# Antibody substitutions at a toxin's C-terminal site

A serine ended the chain of the target toxin, leaving a terminal carboxylate just beyond a helix rich in lysine and glutamate. This tail, the helix, and a neighbouring loop and strand formed the site for an antibody Fv. All structures and binding effects described here were computed, not measured.

Target: MDEFEFDEAKSQANLDKHGINFVAAQGLWKDPCLLEIRAKSEGEPRFLLIGKIGEKHWSAVVTYREACIRLISVRRSRKKEIELYES

Starting Fv: VH: QVQLVQSGAEVKKPGSSVKVSCKASGYDLFRSVISWVRQAPGQGLEYLGIIIPDSELTNYNEKFKGRVTITADKSTSTAYMELSSLRSEDTAVYYCARHGGHSWPSGKHQHVWGQGTMVTVSS VL: DVVMTQSPLSLPVTLGQPASISCRSSQSVLKGDGDIMFYWFQQRPGQSPRRLIYKVSNRDSGVPDRFSGSGSGTDFTLKISRVEAEDVGVYYCMQRRYSQRTFGQGTKLEIK

Predicted structure:
Amino acid sequence: MDEFEFDEAKSQANLDKHGINFVAAQGLWKDPCLLEIRAKSEGEPRFLLIGKIGEKHWSAVVTYREACIRLISVRRSRKKEIELYES
Amino acid sequence: QVQLVQSGAEVKKPGSSVKVSCKASGYDLFRSVISWVRQAPGQGLEYLGIIIPDSELTNYNEKFKGRVTITADKSTSTAYMELSSLRSEDTAVYYCARHGGHSWPSGKHQHVWGQGTMVTVSS
Amino acid sequence: DVVMTQSPLSLPVTLGQPASISCRSSQSVLKGDGDIMFYWFQQRPGQSPRRLIYKVSNRDSGVPDRFSGSGSGTDFTLKISRVEAEDVGVYYCMQRRYSQRTFGQGTKLEIK
Repeated sequence: MDEFEFDEAKSQANLDKHGINFVAAQGLWKDPCLLEIRAKSEGEPRFLLIGKIGEKHWSAVVTYREACIRLISVRRSRKKEIELYES
Repeated sequence: QVQLVQSGAEVKKPGSSVKVSCKASGYDLFRSVISWVRQAPGQGLEYLGIIIPDSELTNYNEKFKGRVTITADKSTSTAYMELSSLRSEDTAVYYCARHGGHSWPSGKHQHVWGQGTMVTVSS
Repeated sequence: DVVMTQSPLSLPVTLGQPASISCRSSQSVLKGDGDIMFYWFQQRPGQSPRRLIYKVSNRDSGVPDRFSGSGSGTDFTLKISRVEAEDVGVYYCMQRRYSQRTFGQGTKLEIK
């Protein structure tokens, strides 16, 4: 089972803005086709994870810290992200 | 009409690098998802990596252990694949391909390929 | 480390007859709610590869109705209902599991 961490205030803000909190977003890691792409970053490496929860596609920005996955943001996937996921 | 036009054939020595270009015509490359695949003579297909140019998101096949770098240039609507520390087994035709869905003029599901670039690595 | 195994590797077919190409994955492709990320490609002699089928059974734009894909779990099939001369070439299956994309070794279709 994956270990997750996140800022609780950011999780609530994400729910208000994007319709999903970071607890619910952990459902992405149940998707066997979850797609990981390295995002450009100057500091700590960031990754975009594209996957499905039910019939909806979500894109999560994460970082990896030792044994933990830190959720930074989650939103509905953009057209190009869905295209990549489905190709 | 959407096309991907690749740079010409190259002959390289072991240990050197090659940079293959892939220019989009008929649409803006930065509205696309571009992948790179190679095919050694008489062999099957092998995935190298992918880029989403407008966000600079990349993913690489770990087999190449950081020898491959994929980039894009907005001003020329061109994607590039660079392979370093060349070996004789890197001799292959290298293809770029555009993923479907964001195609111009329609959003139809299609996968457009460049014509291929032969890279020969020999001593 | 997914291995995609195609059979047959060589497929001579009489013009106008059906053809069937199998591809087996060393690991099950579908789990949970996800789509089945399984694809078929065609490479005609002297040409670049072309995607025929995405997500098991969906034909790409411009692909004739005589091509159909099916399968689940580890076993997938590409069928051509009536082989035409332009169908000569090599056919590859491909699977995406997470970020990894793996092609089968290819099936060469020839007219007898």

H: and L: mark the antibody's heavy and light chains, and unprefixed residues belong to the toxin. Numbering is sequential along each chain.

## Variant 1

With H:Leu57Phe, H:Gly101Ile and L:Arg101Gly, the modelled interface deteriorated sharply. H:Leu57 had rested against Ile37 and Ala39, H:Gly101 had grazed Glu83, and L:Arg101 had hydrogen-bonded to the Ser87 backbone. No reliable pose emerged, but losing the arginine's bond was one plausible cause.

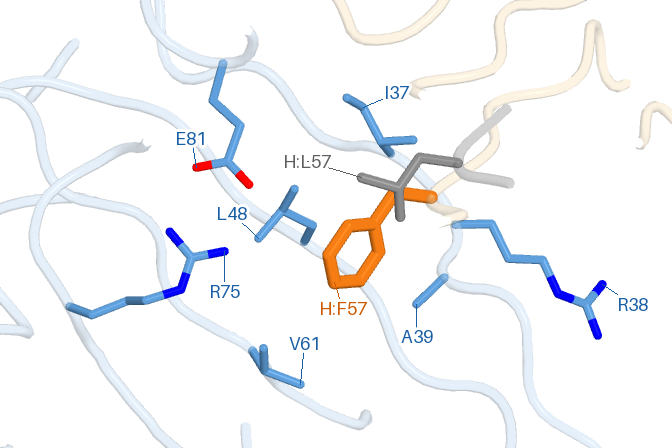
H:Leu57Phe near Ile37, Arg38 and Ala39, with the old side chain gray, the new one orange and target residues blue. Here and below, any dashes link polar atoms that lie close in one sampled model; only those that persist from model to model count as bonds in the text.

## Variant 2

H:Arg31Leu, H:Ser32Gln and L:Ser99Tyr were predicted to be very harmful together. Both heavy-chain residues had only brushed Lys80, while L:Ser99 had bonded to the Glu36 backbone. Tyrosine may have been too bulky there, though no dependable structure was available to check this.

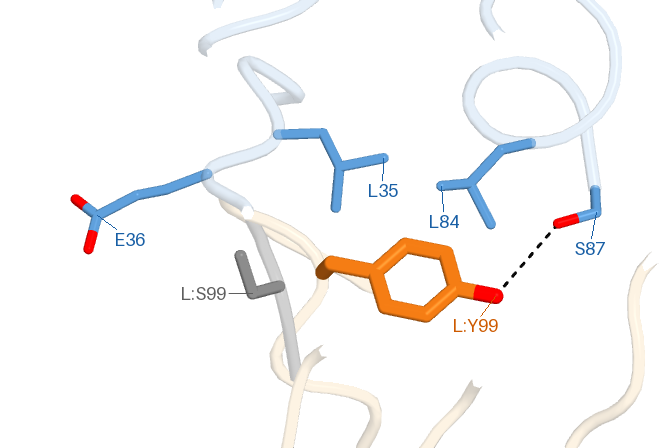
L:Ser99Tyr beside Leu35 and Glu36.

## Variant 3

The combination of H:Asp54Ser, L:Lys55His and L:Ser99Lys was expected to hurt. It replaced the salt-bridge partners of Lys80 and Glu86, along with the serine bonded to Glu36. Lost charge pairing may have contributed, but the new pose was uncertain.

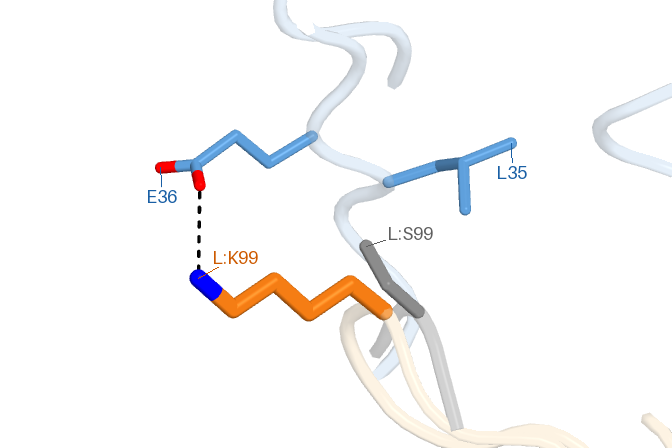
L:Ser99Lys beside Leu35 and Glu36.

## Variant 4

H:Gly100Asp alone was predicted to be severely harmful. The glycine had made glancing contact with Glu83, and the variant could not be placed reliably. Aspartate might have repelled that glutamate or disturbed a loop shape that needed glycine.

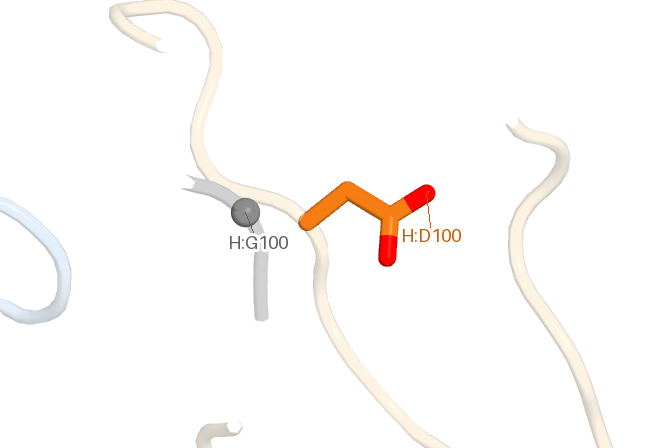
H:Gly100Asp, with no target residue close enough to draw.

## Variant 5

H:His99Val left the modelled interface about as good as before. Valine still lay against Ser87 but lacked histidine's hydrogen bond, suggesting that this bond was dispensable. Bonds from H:Thr58 to Arg38 and L:Tyr39 to Ser87 also disappeared. The starting design was retained.

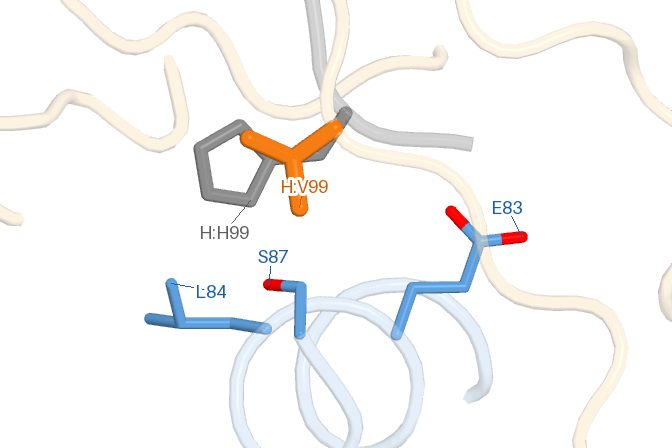
H:His99Val near Glu83, Leu84 and Ser87.

## Variant 6

L:Tyr39Arg, L:Tyr98Asn and L:Ser99Thr were expected to hurt badly. L:Tyr39 had bonded to the backbone of Glu86 and Ser87, L:Tyr98 had covered Pro32 and Leu34, and L:Ser99 had bonded to Glu36. Removing both rings may have cost packing, although no trustworthy pose resulted.

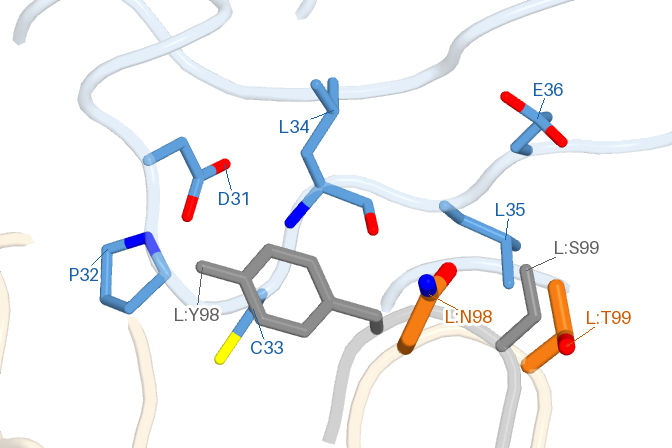
L:Tyr98Asn and L:Ser99Thr along the stretch from Asp31 to Glu36.

## Variant 7

After L:Asp35Ile, L:Met37Phe and L:Arg96Leu, the modelled interface deteriorated greatly. The aspartate had paired with Lys52, the methionine had touched Cys33 and Tyr85, and the arginine had bonded to those two residues' backbones. The new pose was unresolved, but hydrophobic replacements could not supply the same polar contacts.

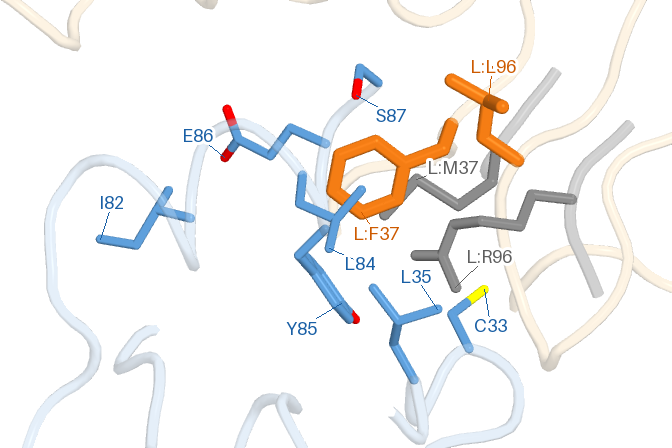
L:Met37Phe and L:Arg96Leu near Cys33 and Tyr85, laid onto the earlier design's pose.

## Variant 8

H:Gly101Leu, L:Lys31Thr and L:Arg97Tyr were predicted to be helpful. H:Leu101 packed against Glu83 and L:Tyr97 against Pro32, where their predecessors had hardly reached. L:Thr31 made no steady contact, and L:Tyr39 lost its bond to Ser87. Fuller packing was a plausible explanation, though no substitution could be credited alone. This became the best design so far.

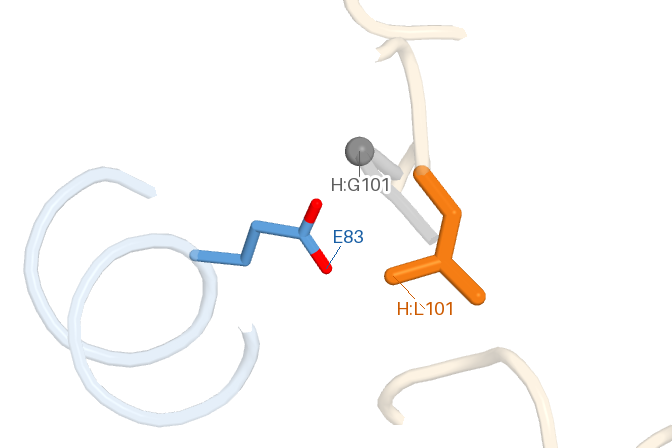
H:Gly101Leu beside Glu83.

## Variant 9

With H:Thr58Asp, the modelled interface improved, and the substitution was carried forward. Threonine had skimmed Ile37 and Arg38, and aspartate only skimmed Ile37 and Leu84, so direct contacts did not explain the gain.

The effect may have come from repositioning. H:Leu57 now met Lys80 and Glu81, and H:Asn59 met Leu35. Meanwhile, H:Phe30 and H:Asp54 lost their polar contacts with Lys80, and H:Val33 left Leu84.

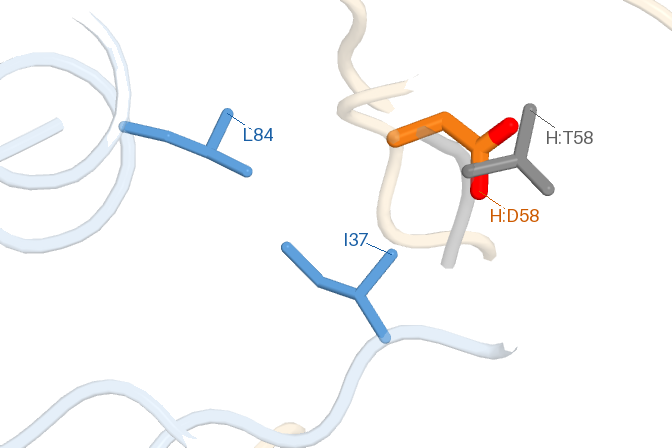
H:Thr58Asp near Ile37 and Leu84.

## Variant 10

H:Leu101Arg, L:Tyr98Arg and L:Ser99Asn were expected to help, and all were kept in the best design so far. H:Arg101 formed a salt bridge with Glu83, though it also approached the positive Lys79. L:Arg98 preserved tyrosine's backbone bond to Pro32 and contact with Leu34, while adding hydrogen bonds to the Trp29 and Asp31 backbones. L:Asn99 kept the Glu36 backbone bond and added packing there.

Arginine's long reach and hydrogen-bond donors suit exposed carbonyls, which may have contributed, but this variant did not separate the substitutions.

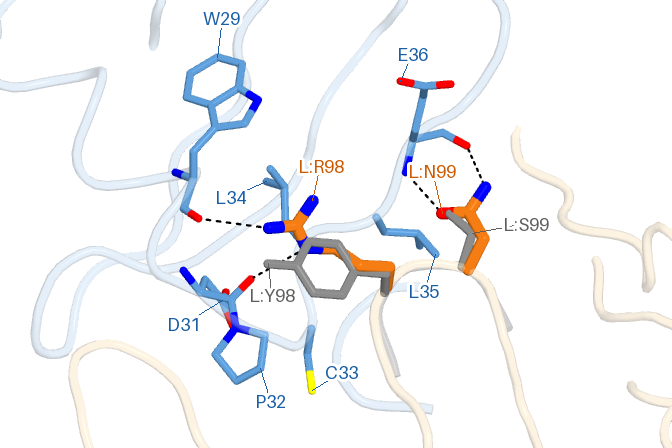
L:Tyr98Arg and L:Ser99Asn near Trp29, Asp31, Pro32 and Glu36.

## Variant 11

H:His109Tyr was predicted to be harmless but offered no gain and was not kept. Neither ring contacted the toxin steadily. Elsewhere, H:Ile50 lost its packing against Ser87.

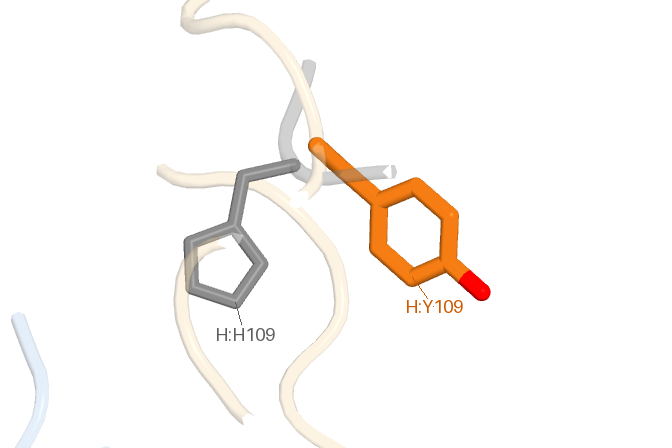
H:His109Tyr, with no target residue near enough to show.

## Variant 12

L:Arg101Gln was expected to hurt severely. Arginine had bonded to the Ser87 backbone, whereas the shorter, neutral glutamine made no lasting contact. H:Ile50 also left Ser87 and H:Leu57 left Lys80, and a new bond from H:His102 to the Glu86 backbone did not compensate. Consistent with variant 1, this suggested that the terminal carboxylate needed a long, positive partner.

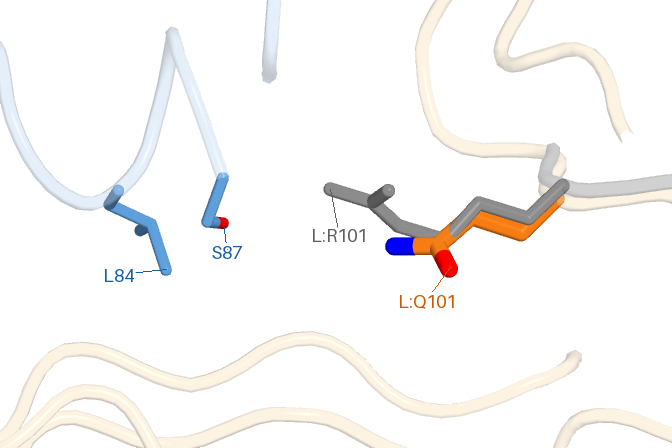
L:Arg101Gln beside Leu84 and Ser87.

## Variant 13

With H:Arg101Leu, L:Val29Phe and L:Met37Leu, the modelled interface held level, and none was adopted. H:Leu101 traded the Glu83 salt bridge for packing, L:Phe29 touched Cys33 instead of Pro32, and L:Leu37 retained Cys33 and Tyr85 but not Glu86. New contacts from L:Asp33 and L:Asp35 may have offset packing lost by H:Val33.

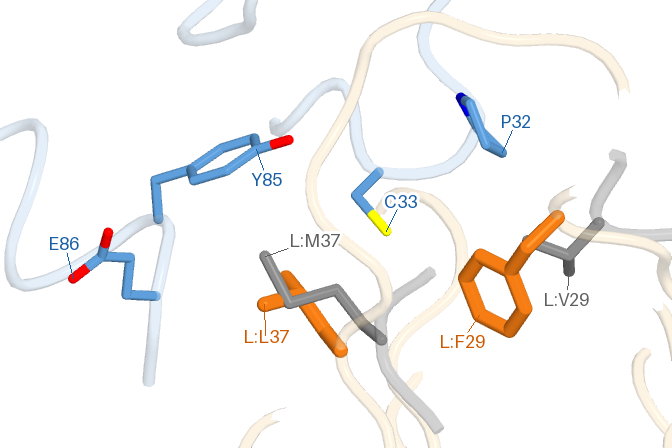
L:Met37Leu and L:Val29Phe near Pro32, Cys33, Tyr85 and Glu86.

## Variant 14

H:Ser103Asp, H:His109Tyr and L:Val29Phe were predicted to be neutral overall and were not retained. Neither heavy-chain position engaged the toxin steadily, before or after. L:Phe29 reached Cys33 as well as Pro32, but this and other light-chain gains came with the loss of the salt bridge between H:Glu56 and Lys40.

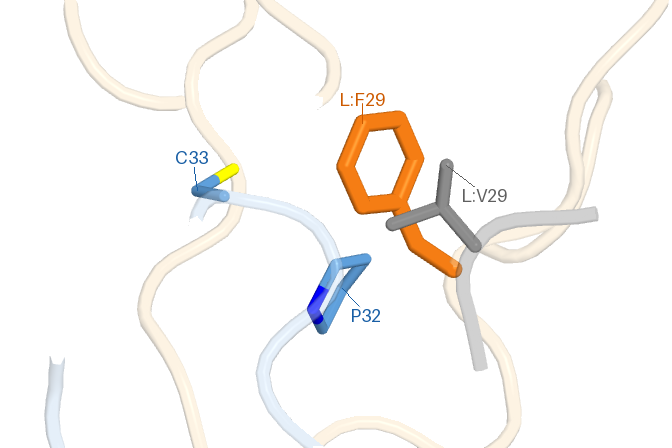
L:Val29Phe beside Pro32 and Cys33.

## Variant 15

H:His109Tyr, L:Gly32Ser and L:Asp35Glu were expected neither to help nor to hurt. H:Tyr109 again made no steady contact, while L:Ser32 added bonds to the Lys52 and Gly54 backbones. L:Glu35 lost the Lys52 salt bridge, but L:Asp33 took it over, perhaps cushioning the change. The best design so far stayed in place.

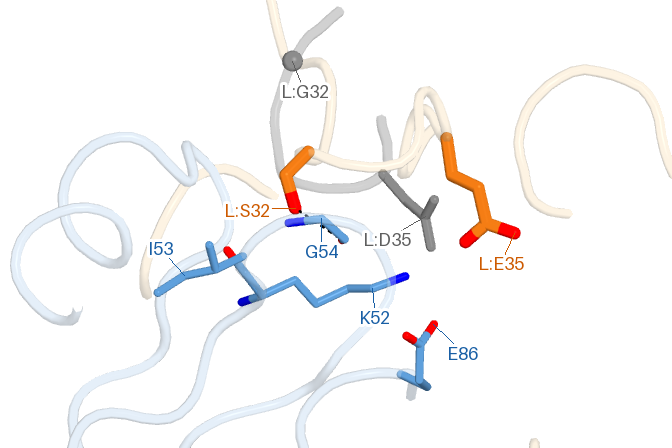
L:Asp35Glu and L:Gly32Ser near Lys52, Gly54 and Glu86.

## Variant 16

On its own, H:Arg101Leu was predicted to be harmless but no better, so arginine stayed. Leucine packed against Glu83 in place of the salt bridge, and the backbones of H:His102 and H:Ser103 bonded to that glutamate. The gain in variant 10 therefore probably came from its light-chain pair.

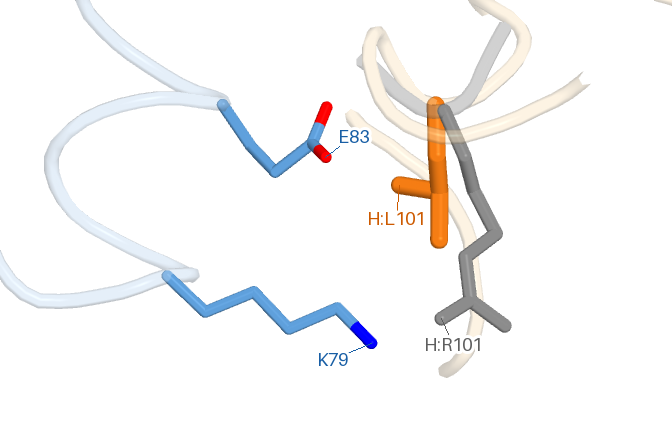
H:Arg101Leu near Lys79 and Glu83.

## Variant 17

With H:Arg31Asp, H:Ser55Met and L:Asp35Glu, the modelled interface deteriorated. From positions that had lacked steady contacts, H:Asp31 paired with Lys80, and H:Met55 lay against Lys80 and Glu81. L:Glu35 kept the Lys52 salt bridge and added packing.

Further polar contacts appeared elsewhere, but H:Val33 and H:Ile50 left Ser87, and H:Leu57 left Lys80. With so much gained, the contacts did not clearly explain the decline.

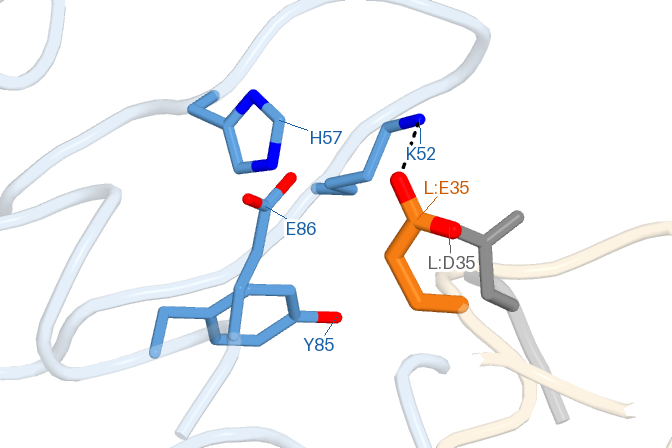
L:Asp35Glu near Lys52, Tyr85 and Glu86.

## The overall best design

Variant 10 was the overall best, with a predicted interface far better than the starting one and a confidently modelled pose. It carried H:Thr58Asp, H:Gly101Arg, L:Lys31Thr, L:Arg97Tyr, L:Tyr98Arg and L:Ser99Asn.

Final Fv: VH: QVQLVQSGAEVKKPGSSVKVSCKASGYDLFRSVISWVRQAPGQGLEYLGIIIPDSELDNYNEKFKGRVTITADKSTSTAYMELSSLRSEDTAVYYCARHGRHSWPSGKHQHVWGQGTMVTVSS VL: DVVMTQSPLSLPVTLGQPASISCRSSQSVLTGDGDIMFYWFQQRPGQSPRRLIYKVSNRDSGVPDRFSGSGSGTDFTLKISRVEAEDVGVYYCMQRYRNQRTFGQGTKLEIK

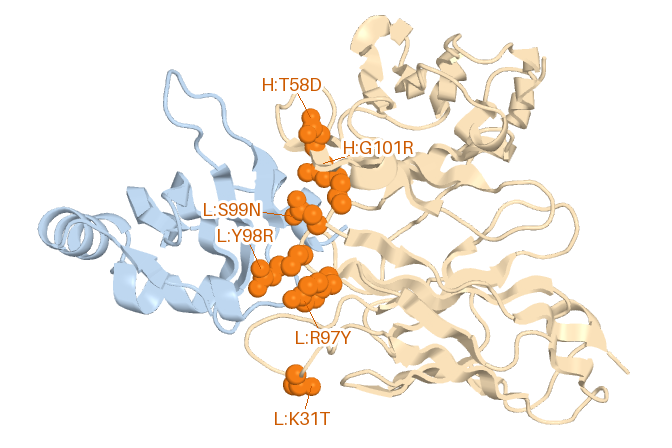
The whole final complex, with the target pale blue, the binder pale orange and side chains that differ from the start as orange spheres.

## What the predictions favored

The predictions favored a light-chain CDR3 that donated hydrogen bonds to the toxin's exposed backbone. The clearest requirement was L:Arg101 at the terminal Ser87. Alongside it, L:Arg96 held Cys33 and Tyr85, L:Arg98 reached Trp29 and Asp31, and the compact, polar L:Asn99 met Glu36, while the aromatic L:Tyr97 covered Pro32. These supporting positions were only tested in combinations.

On the heavy chain, the best model placed the aliphatic H:Val33, H:Ile50, H:Ile52 and H:Leu57 against the terminal helix and tail. Aspartate was preferred to threonine at H:58, while H:101 accepted leucine or arginine and H:99 accepted histidine or valine. Complementary charges completed the interface, with H:Glu56 at Lys40, L:Asp35 at Lys52 and L:Lys55 at Glu86.

The predictions argued most directly against a shorter, neutral residue at L:101 and against aspartate at H:100. They also disfavored combinations that put tyrosine or lysine at L:99, removed L:Tyr39, or made L:35 and L:96 hydrophobic. Extra contacts around Lys80 or from the light-chain CDR1 did not reliably improve predicted binding.